# Mutating an antibody Fv against Chromobox-like protein 3

The target is Chromobox-like protein 3 from Ascaridoidea, possibly one domain of it: MDDVEGFDRGLEPQEIVGAMRSNDGEVKMLIKWKGCEEHDAVHAKLANERCPQLVIKFYEQRLQRNSCTRA

The starting antibody Fv is: VH: EVQLQQSGPGLVKPSQTLSLTCAISGDTKNPILYNLNWIRQSPSRGLEWLGRTYYDSGWYNDYAVSVKSRITINPDTSKNQFSLQLNSVTPEDTAVYYCARANEMVLPDYESYVIEVWGQGTMVTVSS VL: QAVVTQPASVSGSPGQSITISCTGTSSDVGRYGARSWYQQHPGKAPKLIIYEVSFRASGISYRFSGSKSGNTASLTISGLQAEDEANYYCSSNADGYSFGGGTKVTVL

In silico complex, binder last:
Amino acid sequence: MDDVEGFDRGLEPQEIVGAMRSNDGEVKMLIKWKGCEEHDAVHAKLANERCPQLVIKFYEQRLQRNSCTRA
Amino acid sequence: EVQLQQSGPGLVKPSQTLSLTCAISGDTKNPILYNLNWIRQSPSRGLEWLGRTYYDSGWYNDYAVSVKSRITINPDTSKNQFSLQLNSVTPEDTAVYYCARANEMVLPDYESYVIEVWGQGTMVTVSS
Amino acid sequence: QAVVTQPASVSGSPGQSITISCTGTSSDVGRYGARSWYQQHPGKAPKLIIYEVSFRASGISYRFSGSKSGNTASLTISGLQAEDEANYYCSSNADGYSFGGGTKVTVL
């Protein structure tokens, strides 16, 4: 009962800092929450629904940085 | 629930080859989705990463410099297993050996791996 | 190539908070510094507690938290309990994978 994930705790997402394939083969987004030191990995389906602009920003950042580092 | 089950001999003579096998059970996800590792632990060296195998348009290996000349890690996707071979062992190779599975993380400017699921460990003693 | 360093031991009383440090070299910045923490009880395999500096692994108590300042990562255990007595290892993803020497936590 102590393992409540961020959206269920009423936290507001600040940034998506990564993505990870979990042990069940599903993709999770790594979310930093506003005003909270605790962070969560959230199923991508839920992140796409609840904070789509942060998901878009994450993928945009990856494309931009890869382009710079490859040059 | 994913589990890693190790098998192999616990006693190996000096100069021989240490061989261990790790079987993945609890789900049937394709091994190419994951990074497959061997780690060992001894009182004198603590936890020591030995190497990994992973799939990226083919199978690749990364080995720790300390064992690179003697180690081979092979996947066996048909059996959902992977193996460790360490040649020319000495008593300094005496340790508990772990297999472990890592999840890939994709960050904005790099990729990394998180070792999350560990086997039970196999005590291997190298002695005459 | 990252070399991470931990204290050999840390102790605390039940209910207190303790912090374990893990320091890389000055070149271990960004993606190459210490990023994960493992707990190991005697006779058992290591268990992932924290990854990517501050994310708790599934099923890990909120009493465990991670942070980083410069090339030093920290694991904090709040509300220390007897079952927290174990060895704790930090790890880095640089040049393959590297573990710290481990920290024995003693609950007084």
């Amino acid at each position: 009962m102590d393992d409540v994930e961020g959206f269920d705790r009423g936290l507001e997402p600040q940034e998506i800092v990564g993505a990870m394939r979990s042990n069940d083969g599903e993709v999770k987004m790594l979310i930093k929450w506003k005003g909270c030191e605790e962070h969560d990995a959230v199923h991508a389906k839920l992140a796409n629904e609840r904070c789509p602009q942060l998901v878009i920003k994450f993928y945009e950042q990856r494309l931009q940085r890869n382009s710079c580092t490859r040059a | 629930e994913v589990q890693l089950q190790q098998s192999g001999p616990g006693l190996v003579k000096p100069s021989q080859t240490l061989s261990l096998t790790c079987a993945i059970s609890g789900d049937t996800k394709n091994p190419i989705l994951y990074n497959l590792n061997w780690i060992r632990q001894s009182p004198s060296r603590g936890l020591e990463w030995l190497g990994r195998t992973y799939y990226d348009s083919g199978w690749y290996n990364d080995y720790a410099v300390s064992v690179k000349s003697r180690i081979t890690i092979n996947p066996d996707t048909s059996k959902n297993q992977f193996s460790l071979q360490l040649n020319s062992v000495t008593p300094e190779d005496t340790a508990v050996y772990y297999c472990a599975r890592a999840n890939e993380m994709v960050l904005p400017d790099y990729e990394s791996y998180v070792i999350e699921v560990w086997g039970q460990g196999t005590m291997v003693t190298v002695s005459s | 190539q990252a070399v991470v360093t931990q204290p050999a031991s840390v102790s605390g009383s039940p209910g207190q908070s303790i912090t374990i440090s893990c320091t890389g070299t000055s070149s271990d910045v960004g993606r190459y510094g210490a990023r994960s923490w493992y707990q190991q009880h005697p006779g058992k395999a290591p268990k992932l507690i924290i990854y990517e500096v501050s994310f708790r692994a599934s099923g890990i108590s909120y009493r465990f938290s991670g942070s980083k300042s410069g090339n030093t990562a920290s694991l904090t255990i709040s509300g220390l309990q007897a079952e927290d007595e174990a060895n704790y290892y930090c790890s880095s993803n640089a040049d393959g994978y590297s573990f710290g020497g481990g920290t024995k936590v003693t609950v007084l």

Antibody residues are labelled heavy or light, and numbering runs sequentially along each chain. The site centres on target strands containing V17 to S22, L30 and H39 to A41, flanked by loop residue N23 and a helix bearing F58 and R62. Heavy CDR-H3 follows the first strand and reaches the helix, while light Y51 and F55 cover the area around target L30. All structures and binding effects here are model predictions, not experimental findings.

1. What does heavy V106A with light F55H do? Result: a large predicted loss. Originally, the valine lies against target R62 and the phenylalanine covers a patch including target V17, L30 and I31. The variant cannot be placed reliably. Reduced hydrophobic contact is a plausible cause, but neither mutation can be singled out.

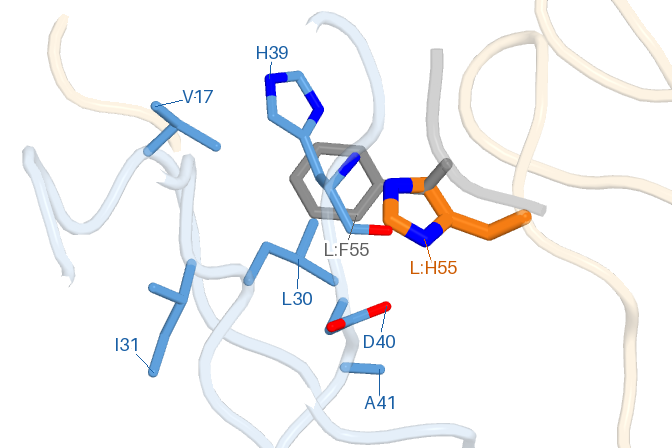
Light F55H near target V17, L30 and H39, with the old side chain gray, the new one orange and target residues blue. Each close-up shows one of several predicted models, with close polar atoms joined by dashes; the text follows the consensus of the predictions, so the two can differ.

2. How does heavy Y34V/M105I fare? Result: a predicted gain, and both mutations are kept. Isoleucine retains methionine's contact with target M20 but not L30, and valine gives up tyrosine's hydrogen bonds to the backbone around target N23. Meanwhile, light S54 and R56 form backbone hydrogen bonds with target H39, so the benefit may come from a better-seated light chain.

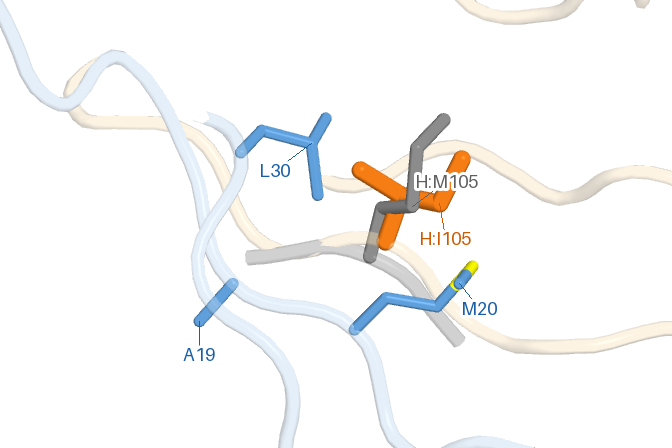
Heavy M105I beside target A19, M20 and L30.

3. What follows from heavy D27L with light F55G? Result: a predicted loss against the best design so far. Heavy position 27 makes no lasting contact either way. Glycine removes the ring from the hydrophobic patch and only grazes target H39, while light R56 loses its salt bridge to target D40. The missing ring is the likelier cause.

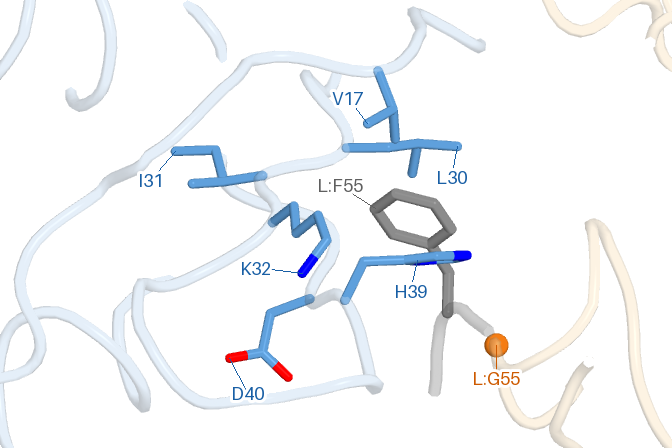
Light F55G with target V17, L30, H39 and D40.

4. What about heavy L107G/P108V with light Y51V/F55V? Result: predicted binding is about level, and the set is not kept. Heavy G107 preserves the backbone hydrogen bond to target R62, and heavy V108 adds target Q61 and R65 to its F58 contact. The light-chain valines still touch target M20 and L30 between them, but release V17 and I31. Benefits and costs may cancel.

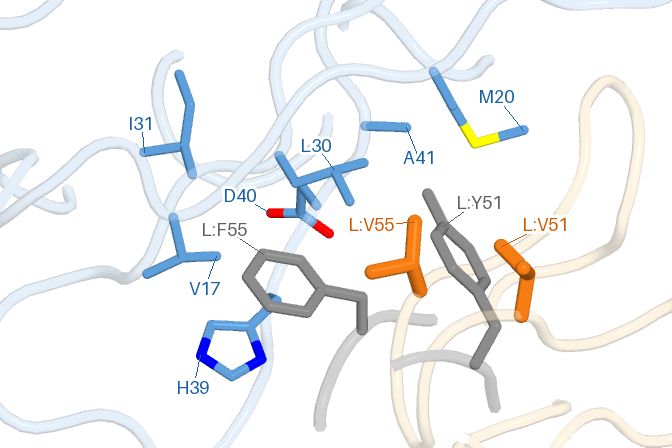
Light Y51V/F55V near target V17, M20, L30 and H39.

5. What does heavy P108V do alone? Result: it brings a predicted gain and joins the best design so far. Proline touches target F58, whereas valine reaches Q61 too, suggesting that its branched side chain fits the helix better. The other mutations in step 4 probably offset this benefit as a group.

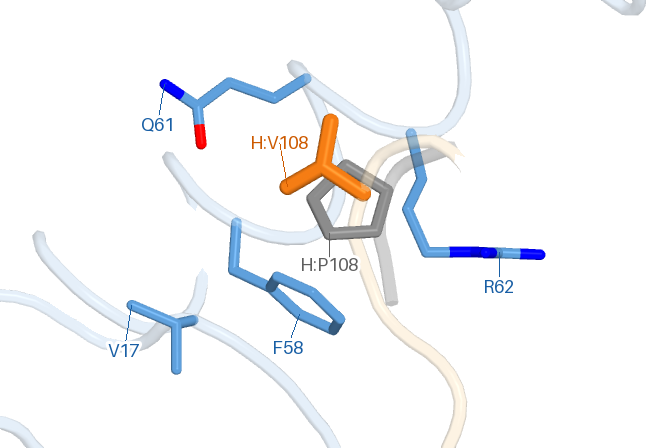
Heavy P108V beside target F58, Q61 and R62.

6. How does the design respond to heavy N30Y/L33D/V106L with light S54R? Result: a predicted gain, with all four carried forward. Light R54 trades a backbone hydrogen bond to target H39 for packing there and a salt bridge with target E37. Heavy L106 keeps valine's contacts with target A19 and R62, while heavy positions 30 and 33 have no steady partner. The new charge pair is an attractive explanation, though no step isolates it.

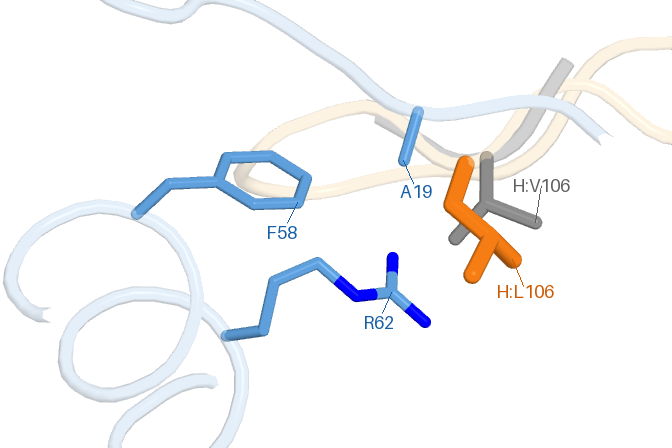
Heavy V106L with target A19, F58 and R62.

7. What happens with heavy K29D/Y30N/I105P and light Y51R? Result: the predicted loss is large. Heavy I105 and light Y51 both rest against target M20 beforehand, and no dependable arrangement emerges afterwards. Proline may distort CDR-H3, and arginine would bring charge to a hydrophobic surface; either could contribute.

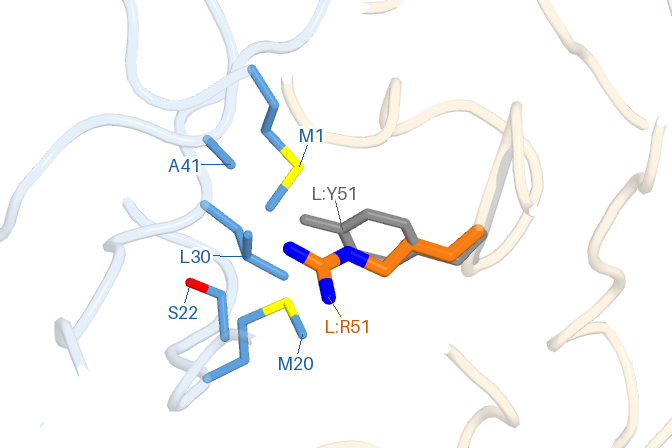
Light Y51R, laid onto the earlier design's pose, near target M20 and L30.

8. Where does heavy K29L with light Y51G/R56P/S58R lead? Result: to a large predicted loss. Light G51 leaves target M20 and L30, and light P56 replaces a hydrogen bond to target H39 and a salt bridge to D40 with contact at A41. The antibody shifts, and light F55 slips off target V17, H39 and D40. Light R58 reaches target S22, apparently too little compensation.

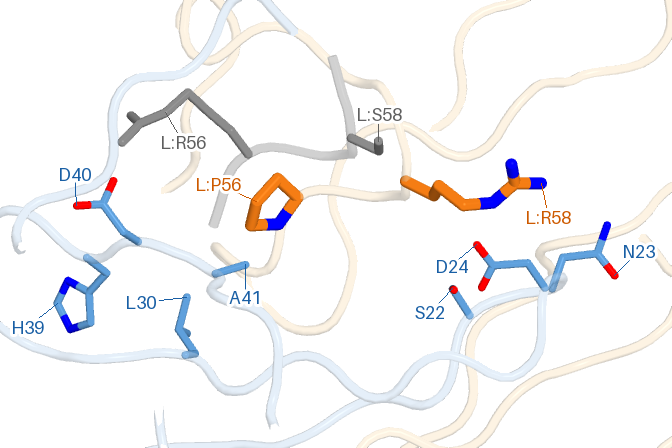
Light R56P/S58R among target S22, H39, D40 and A41.

9. Does heavy Y30F change anything? Result: essentially no predicted change, so tyrosine stays. Neither ring contacts the target steadily, which probably explains why the hydroxyl matters so little.

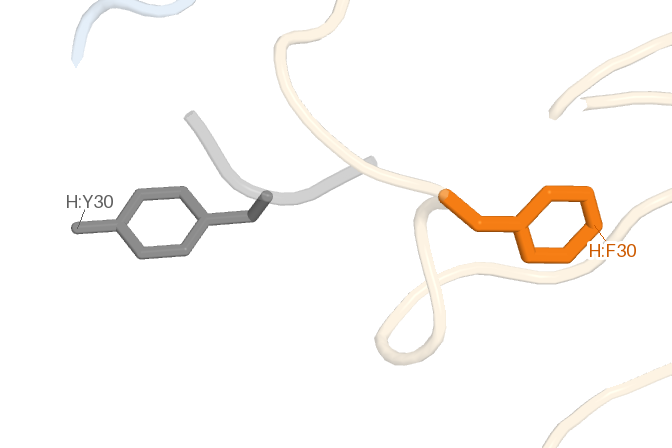
Heavy Y30F, with the old binder laid onto the new pose and no target residue close enough to draw.

10. What comes of heavy Y30H with light Y32F/Y51K/S58A? Result: a large predicted loss. Of these positions, only light 51 touches the target, and lysine there keeps target M20 but loses L30. The antibody moves, and heavy-chain contacts with target N23 disappear. A charged, flexible side chain seems a poor substitute for the ring.

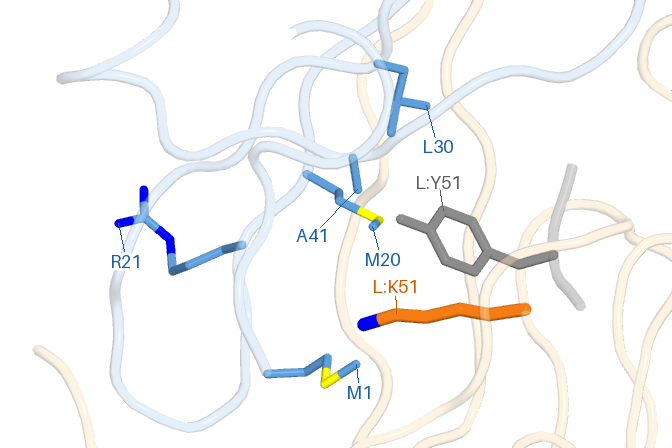
Light Y51K near target M20, R21 and L30.

11. How about heavy L107I/V114P with light S58L/D95S? Result: this set gives a large predicted loss. Heavy I107 retains the backbone bond to target R62, and neither light position makes steady contact. Heavy V114 only brushes target M20, yet the variant shifts and heavy V2, E116 and V117 lose contacts with target N23. Proline may reshape the loop, an indirect effect that the contacts cannot establish.

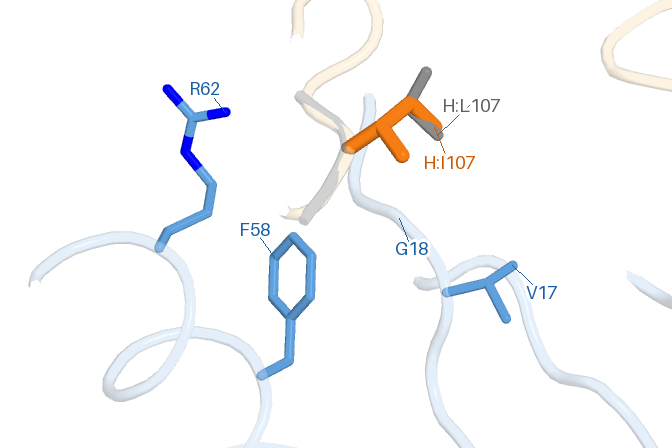
Heavy L107I with target V17, G18, F58 and R62.

12. What is the effect of heavy V108R/Y113G? Result: a predicted loss. Arginine keeps the contacts with target F58 and Q61 and adds a salt bridge to E15, while heavy position 113 stays off the target. These contacts do not explain the loss; glycine may loosen CDR-H3, or arginine may be costly to strip of water.

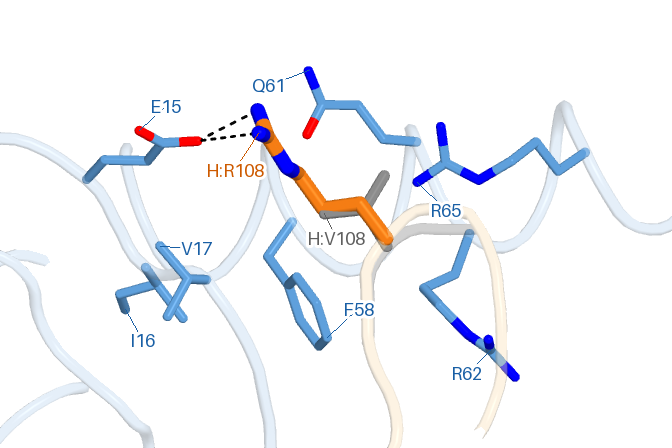
Heavy V108R beside target E15, F58 and Q61.

13. How does heavy Y30V with light Y51T/F55M/N93G compare? Result: the model predicts a large loss. Light T51 lets go of target M20 and L30, and light M55 sits on target M20 and A41 instead of phenylalanine's patch. Light R56 and Y62 also lose polar links to target D40. Replacing both rings this way probably unseats the light chain.

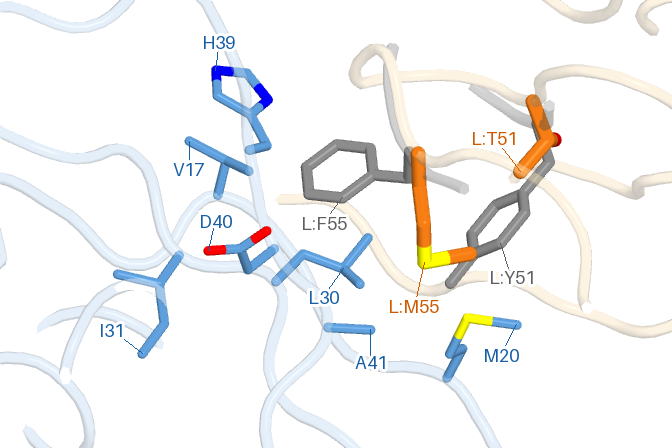
Light Y51T/F55M near target V17, M20, L30 and A41.

14. What do heavy Y30N/L106H/Y113F and light A94R bring? Result: little predicted difference, and none is kept. Histidine leans on target A19 rather than R62 but preserves the backbone hydrogen bond to A19. The other mutated positions make no steady contact. Backbone pairing may matter more here than the exact side chain.

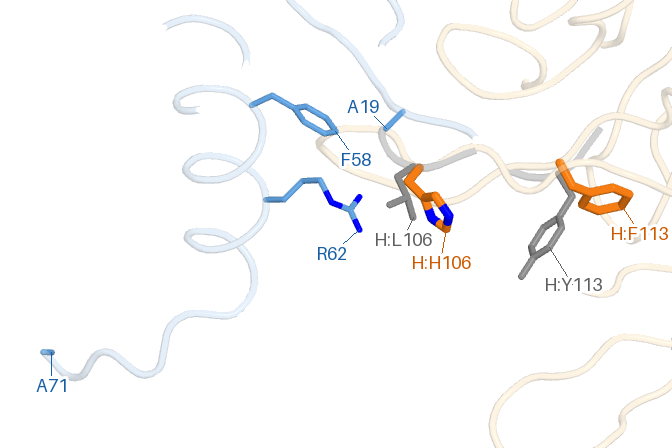
Heavy L106H/Y113F with target A19, F58 and R62.

15. And heavy D109W with light S58M? Result: predicted binding holds steady, and the best design so far stands. Tryptophan touches target R65 as aspartate does, and methionine newly reaches target D24. Hydrophobic bulk beside these charged residues may offer little.

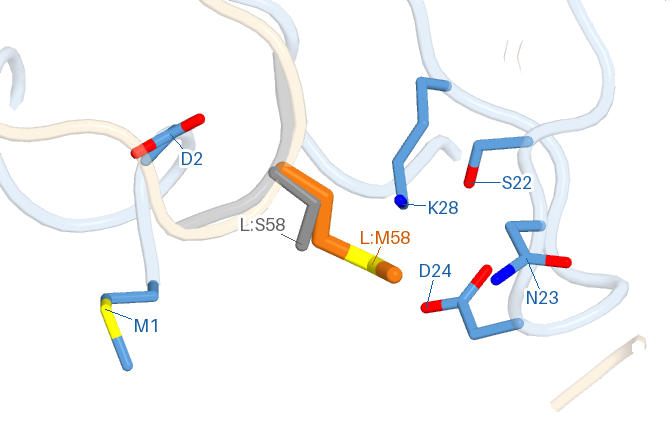
Light S58M near target S22, N23 and D24.

16. What does heavy E116P with light S58R produce? Result: a predicted loss. Proline still touches target N23 but loses glutamate's hydrogen bond to its backbone and the contact with target S22. Light R58 reaches target D2, while light R56 loses its salt bridge to target D40. Either lost polar link could matter.

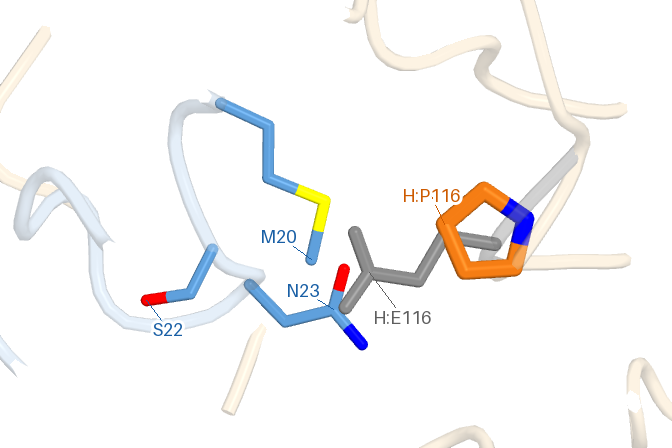
Heavy E116P beside target M20, S22 and N23.

17. How does heavy L107M with light A94G turn out? Result: no clear predicted gain or loss, so neither is kept. Methionine maintains the backbone bond to target R62 and adds contact with target V17, while light position 94 stays off the target. Extra contact need not improve predicted binding.

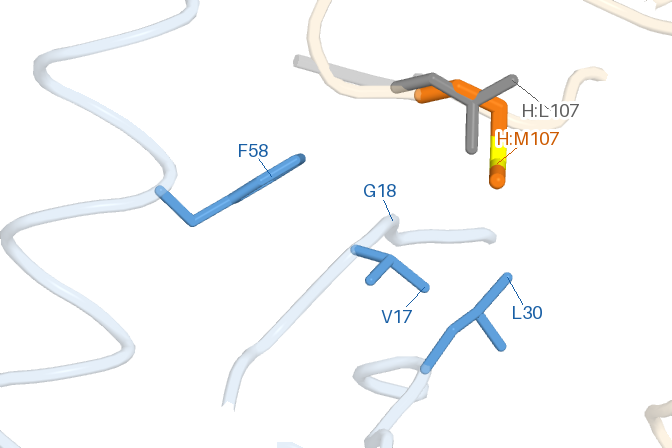
Heavy L107M with target V17, G18, L30 and F58.

The best design overall comes from step 6 and carries heavy N30Y/L33D/Y34V/M105I/V106L/P108V with light S54R, a large predicted gain over the start. Its sequence is: VH: EVQLQQSGPGLVKPSQTLSLTCAISGDTKYPIDVNLNWIRQSPSRGLEWLGRTYYDSGWYNDYAVSVKSRITINPDTSKNQFSLQLNSVTPEDTAVYYCARANEILLVDYESYVIEVWGQGTMVTVSS VL: QAVVTQPASVSGSPGQSITISCTGTSSDVGRYGARSWYQQHPGKAPKLIIYEVRFRASGISYRFSGSKSGNTASLTISGLQAEDEANYYCSSNADGYSFGGGTKVTVL

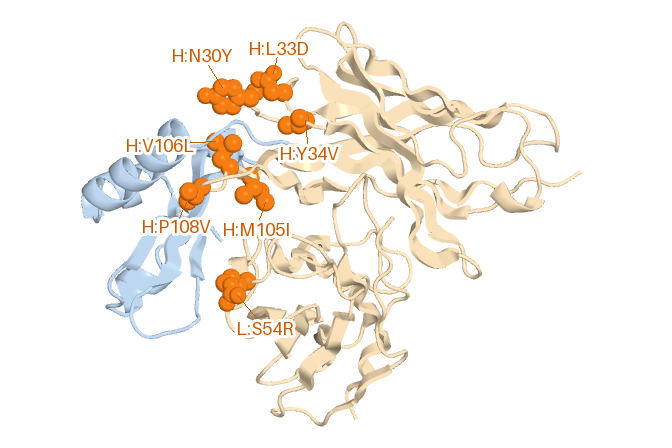
The final complex, with the target pale blue, the binder pale orange and side chains that differ from the start as orange spheres.

For this target, the predictions favor a CDR-H3 whose backbone bonds to target A19 and R62 through heavy positions 106 and 107, where several side chains are tolerated. Heavy I105 supplies hydrophobic contact with target M20, heavy E111 pairs with target R62 and R65, and heavy E116 hydrogen-bonds to target N23. Valine at heavy 108, against target F58 and Q61, is the only gain shown in isolation.

On the light chain, they favor aromatic Y51 and F55 over target V17, M20 and L30, bordered by positive light R54 and R56 facing target E37 and D40. Valines at light 51 and 55 break even only in a set that includes heavy P108V. The predictions argue against charge, glycine or threonine at light 51, glycine at light 55, and proline at heavy 105, 114 or 116 or light 56, although each warning rests on mutations made in combination.